Student: A tryptophan stands out at this site, one helical turn from a phenylalanine. The target is a hemerythrin-like domain-containing protein from the Telluria group, or possibly one domain of it.

Target sequence: MQPLPPTSQDQLDQLHEHLFGMIDALLAQPASSFGAAYHRLVAAIEQDFRHEEQWMDSCHCAGAHQHREQHARMQAGLHHAASALEQGNAAPARQAAAALREWLPFHIATQDQHLLLALRRAVAS

The starting minibinder, 94 residues long: NKRRREAIEIFKKRLKRALESLNEPEEAFDSTSDDEDPDDDTFELIIEAQKLLSQLFDLFTQLMFGGGDPDEILRSFDKIEEQAEKLLRRLRRQ

How do they meet?

Tutor: The structures and the outcomes for binding are all computational predictions, not measured in any experiment. The binder's first helix lies against target E102, F106 and A109. Its second covers that tryptophan, W103, and also reaches target Q70, M74 and R121. Each variant is compared with the parent, the best design so far.

Student: What does F57→W do in the binder's second helix?

Tutor: It ranks far worse. The phenylalanine nestles among target Q70, W103, F106, H107, T110 and Q111, whereas the variant cannot be placed reliably. Tryptophan's larger ring may not fit there.

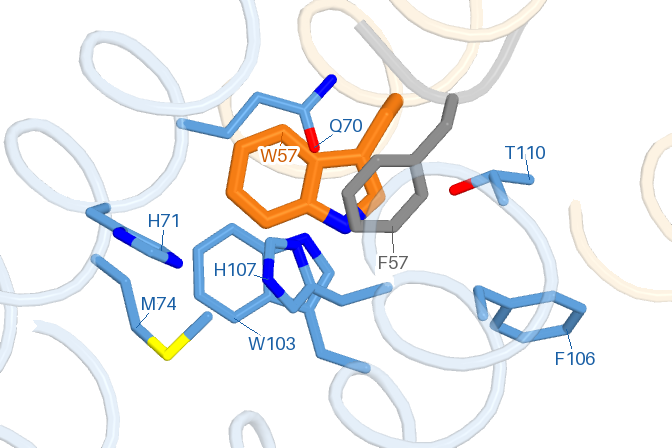
F57→W, with the old side chain gray, the new one orange, and target residues including W103, F106 and H107 blue. In every panel, a dashed line is a polar contact in that particular model; the text counts only contacts that most of the models share.

Student: And K16→Q, in the first helix?

Tutor: Predicted affinity rises, and this variant becomes the parent. Lysine and glutamine both only graze target F106, so the contacts don't explain the benefit of a neutral side chain.

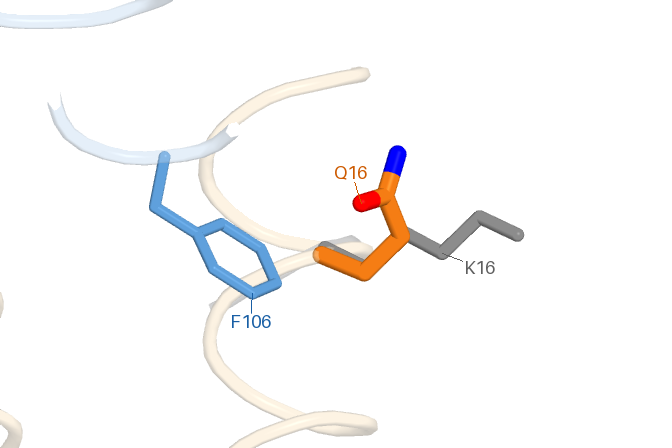
K16→Q beside target F106.

Student: What about I8→N on the same helix?

Tutor: Predicted binding is much weaker. Neither residue keeps a steady hold on the target, but binder R5 loses its salt bridge to target E102. Asparagine is polar and a poor helix former, so it may unsettle this end of the binder.

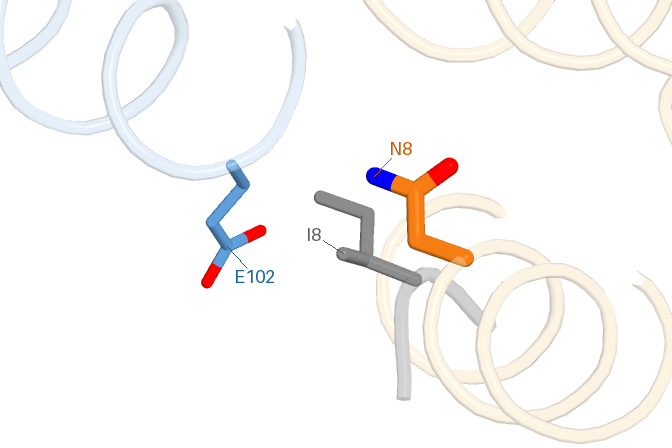
I8→N with target E102.

Student: One turn along, how does K12→Y fare?

Tutor: It ranks far lower. Lysine rests against target E102 and F106 while pairing its charge with E102. Tyrosine cannot make that salt bridge, a plausible cause, though there is no trustworthy arrangement of the variant to inspect.

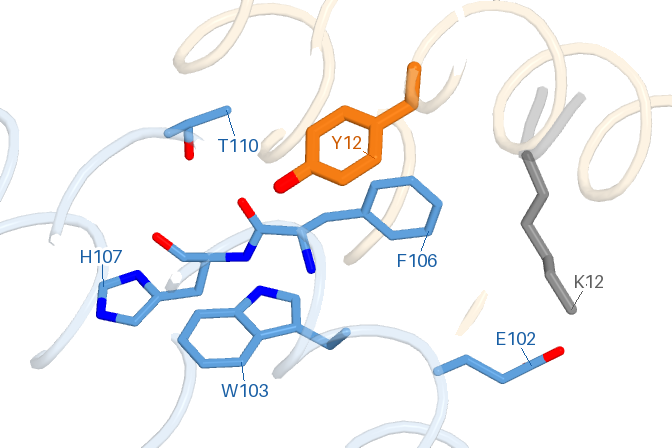
K12→Y laid onto the parent's pose, near target E102, W103 and F106.

Student: What happens with S54→Y in the second helix?

Tutor: Predicted affinity falls. Serine hydrogen-bonds to target Q111, while tyrosine merely leans against it. The added bulk apparently does not repay the lost bond.

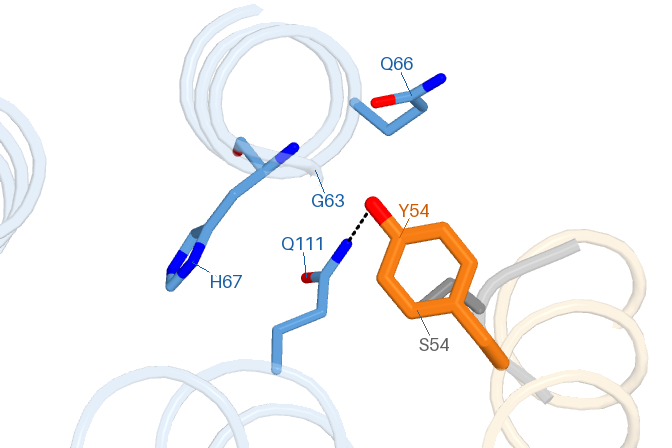
S54→Y with target Q66, H67 and Q111.

Student: And M64→R, near that helix's end?

Tutor: It ranks worse. Methionine's packing against target A99 and E102 gives way to a salt bridge with E102, and binder R5 loses its own bridge to that glutamate. The variant seems to trade one charge pair for another while giving up nonpolar contact.

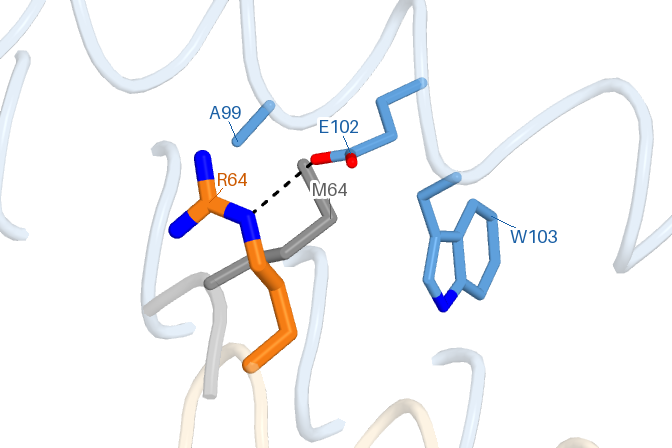
M64→R among target A99, E102 and W103.

Student: How about Q50→A, earlier in the second helix?

Tutor: The model makes it less likely to bind. Both residues touch target H114, and binder L53 gains contact with target T110, so no obvious loss explains it. Alanine may simply offer too little reach and no polar group.

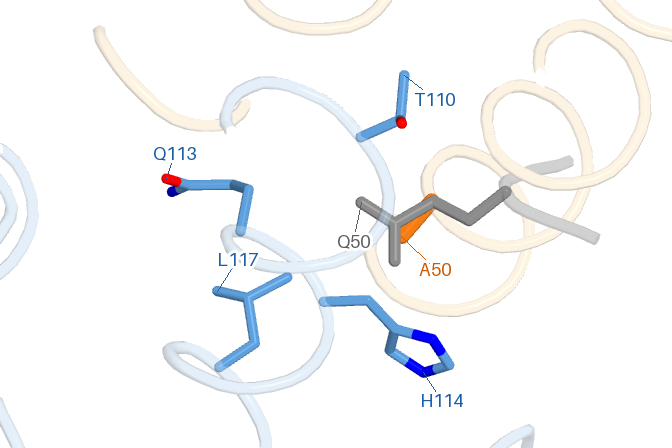
Q50→A with target T110, Q113, H114 and L117.

Student: What does R5→M do at the start of the first helix?

Tutor: Predicted binding is weaker. Arginine's salt bridge to target E102 disappears, and methionine only brushes target Q95. Binder M64 also loses contact with E102. Binder E9 no longer holds its negative charge near that glutamate, but this relief appears insufficient.

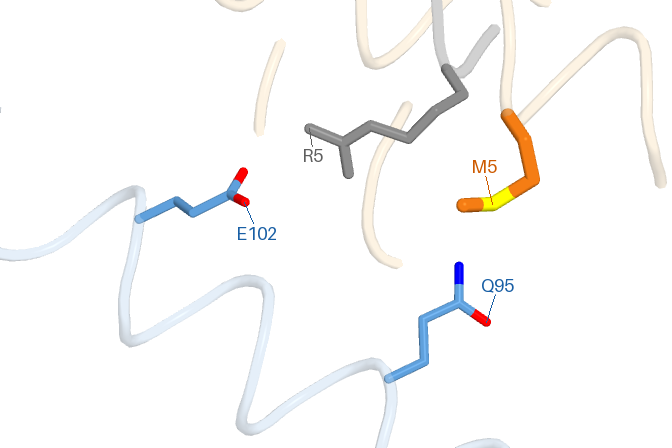
R5→M with target Q95 and E102.

Student: And K12→M on that helix?

Tutor: Predicted affinity falls sharply. Methionine still touches target E102, but lacks lysine's salt bridge and its contact with target F106. Together with the tyrosine result, this suggests that the position needs a positive tip on its long chain.

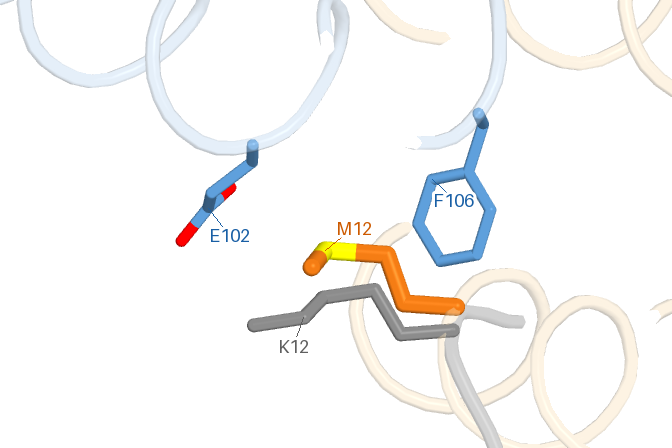
K12→M beside target E102 and F106.

Student: Farther along, what comes of L19→K?

Tutor: That variant ranks much lower. Leucine lies against target F106, A109 and T110; lysine keeps only F106 and A109. Binder R5 and M64 also lose their hold on target E102. A charge is probably costly against this largely nonpolar patch, where it would have to shed water.

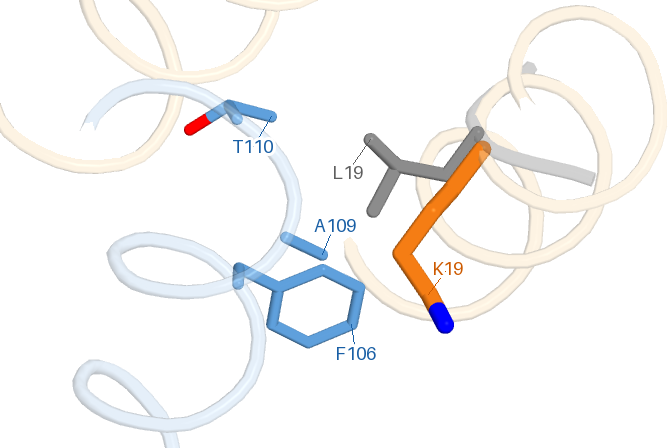
L19→K with target F106, A109 and T110.

Student: What about T32→A, late in the first helix?

Tutor: It ranks higher and joins K16→Q in the parent. Neither residue has a lasting target contact. Elsewhere, binder F43 gains target R120 and binder I47 gains target L117 and R121, while binder F57 loses target Q70 and binder F65 loses target A99. Alanine favors helices, and may indirectly change how the binder sits.

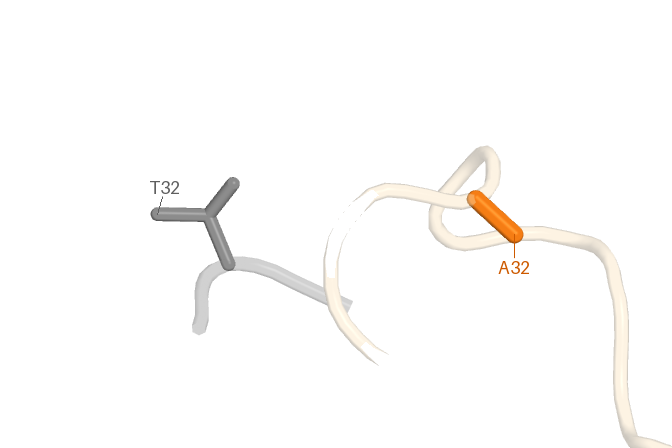
T32→A, with the old binder laid onto the new pose and no target residue close enough to draw.

Student: How does F65→M do at the end of the second helix?

Tutor: By the model, it is far less likely to bind. Both side chains meet target M74, but binder K12 loses target F106 and binder F43 loses target R120, despite gains at binder L53 and F57. A rigid ring may steady the interface better than a flexible chain.

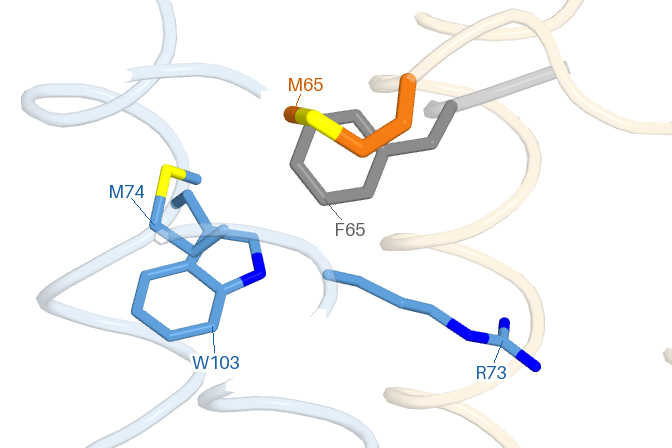
F65→M with target R73, M74 and W103.

Student: Back in the first helix, what about I8→H?

Tutor: It ranks far worse. Isoleucine hardly reaches target E102 in this parent; histidine hydrogen-bonds to it, while binder M64 loses contact with it. Since asparagine also fares badly, the nonpolar isoleucine may support the binder's own structure in a way a new bond cannot replace.

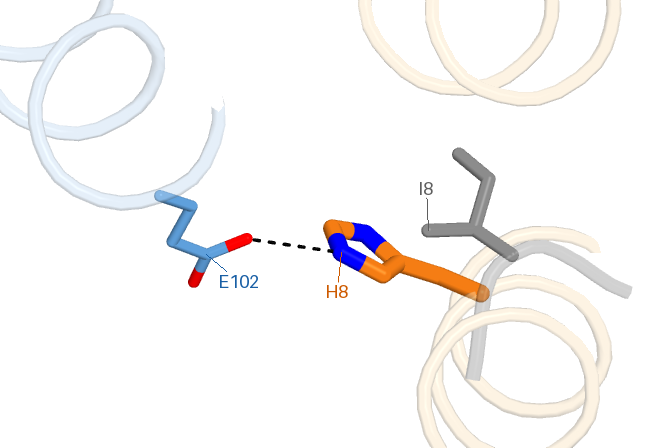
I8→H beside target E102.

Student: And L53→F, midway along the second helix?

Tutor: Predicted binding is much weaker. Phenylalanine presses against target T110, which leucine only skims. However, binder Q50 loses its hydrogen bond to the backbone of target A109, and binder F43 and I47 lose target R120 and R121, respectively. The ring may prop that end of the interface apart.

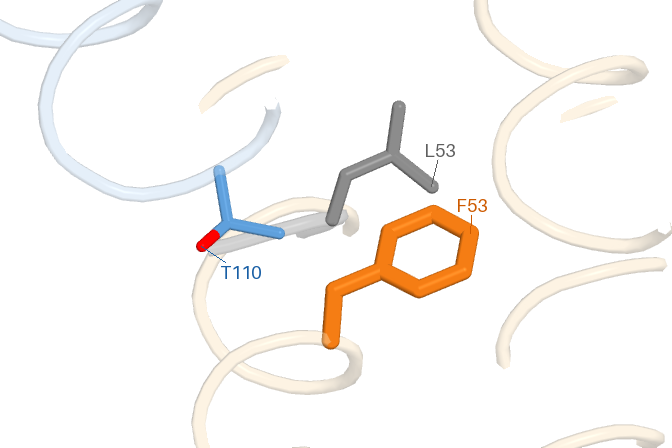
L53→F beside target T110.

Student: What does F57→L do, one turn on?

Tutor: There is a large fall in predicted affinity. Leucine keeps target W103, F106 and H107 and adds Q70, but no longer reaches T110 or Q111. Among other shifts, binder E44 loses its salt bridge to target R121. With tryptophan also disfavored, phenylalanine looks closely matched to this pocket.

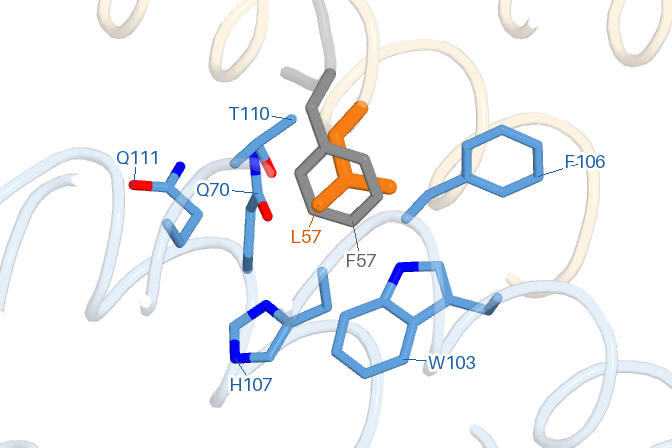
F57→L among target Q70, W103, F106, H107, T110 and Q111.

Student: And F60→S on the same helix?

Tutor: It ranks far lower. The parent's ring rests on target F106, and with serine no dependable complex emerges. A small polar residue probably leaves a gap in the aromatic cluster.

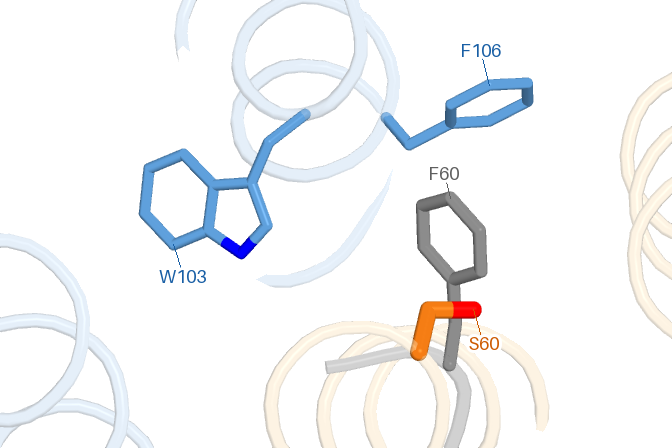
F60→S laid onto the parent's pose, with target W103 and F106.

Student: How does M64→F fare, a turn farther along?

Tutor: Predicted binding is stronger, so the parent takes on this substitution too. Phenylalanine meets target A99, E102 and W103 just as methionine does, while binder L19 and F60 lose contact with target F106. The contacts alone don't explain the gain. A flat, nonpolar ring may suit the surface beside W103 better than flexible methionine or charged arginine.

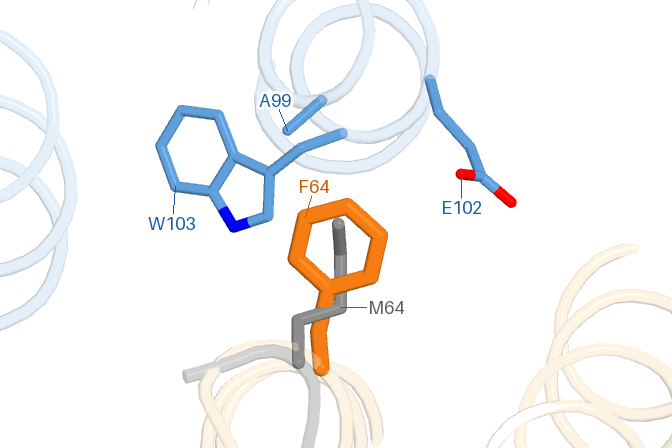
M64→F among target A99, E102 and W103.

Student: What does K12→M do in this parent's first helix?

Tutor: Again it ranks far worse. Methionine touches target E102 without the salt bridge and loses target F106. Binder L19 regains F106, but binder D58 and T61 lose their hydrogen bonds to target Q70. The repeat strengthens the inference that lysine's charge matters.

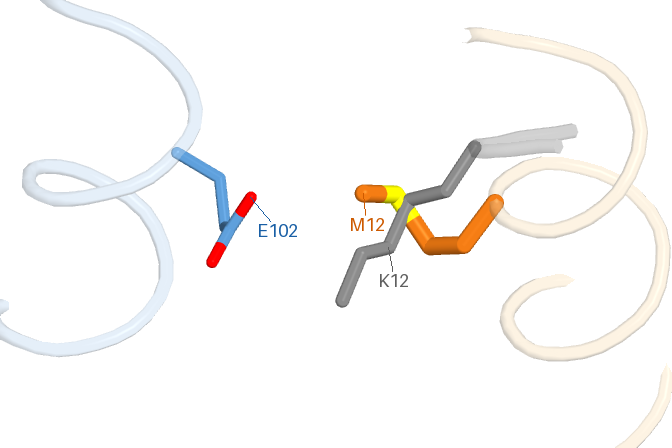
K12→M beside target E102, with the old binder laid onto the new pose.

Student: Which design is best overall?

Tutor: The one carrying K16→Q + T32→A + M64→F. It ranks far better than the start, and its interface is predicted with confidence.

Its sequence: NKRRREAIEIFKKRLQRALESLNEPEEAFDSASDDEDPDDDTFELIIEAQKLLSQLFDLFTQLFFGGGDPDEILRSFDKIEEQAEKLLRRLRRQ

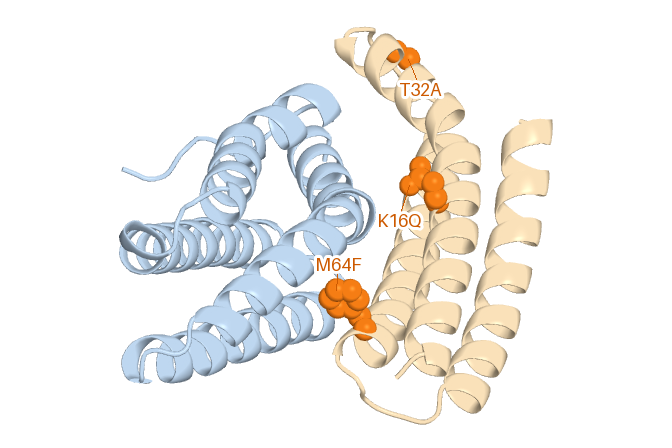
The whole final complex, with the target pale blue, the binder pale orange, and the side chains from K16→Q + T32→A + M64→F as orange spheres.

Student: So what does this target want from a binder?

Tutor: The predictions favor a nonpolar center over target W103 and F106, extending to M74 and T110. On the binder, that means phenylalanine at 57, 60, 64 and 65 and leucine at 19. Beside it, they favor positive charges at binder R5 and K12, both paired with target E102.

Polar residues complete the interface. In the final model, binder Q50 and S54 hydrogen-bond to the target backbone around T110, binder D58 and T61 to target Q70, and binder D30 and E44 pair with target R120 and R121, respectively. Of these, only Q50 and S54 are probed by substitution. Binder positions with little direct contact count too, with isoleucine favored at 8, glutamine at 16 and alanine at 32.

On the binder, the predictions argue against neutralizing 5 or 12, placing a positive charge at 19 or 64, putting polar residues at 8 or 60, adding rings at 53 or 54, trimming 50, removing the ring at 65, or making 57 larger or smaller.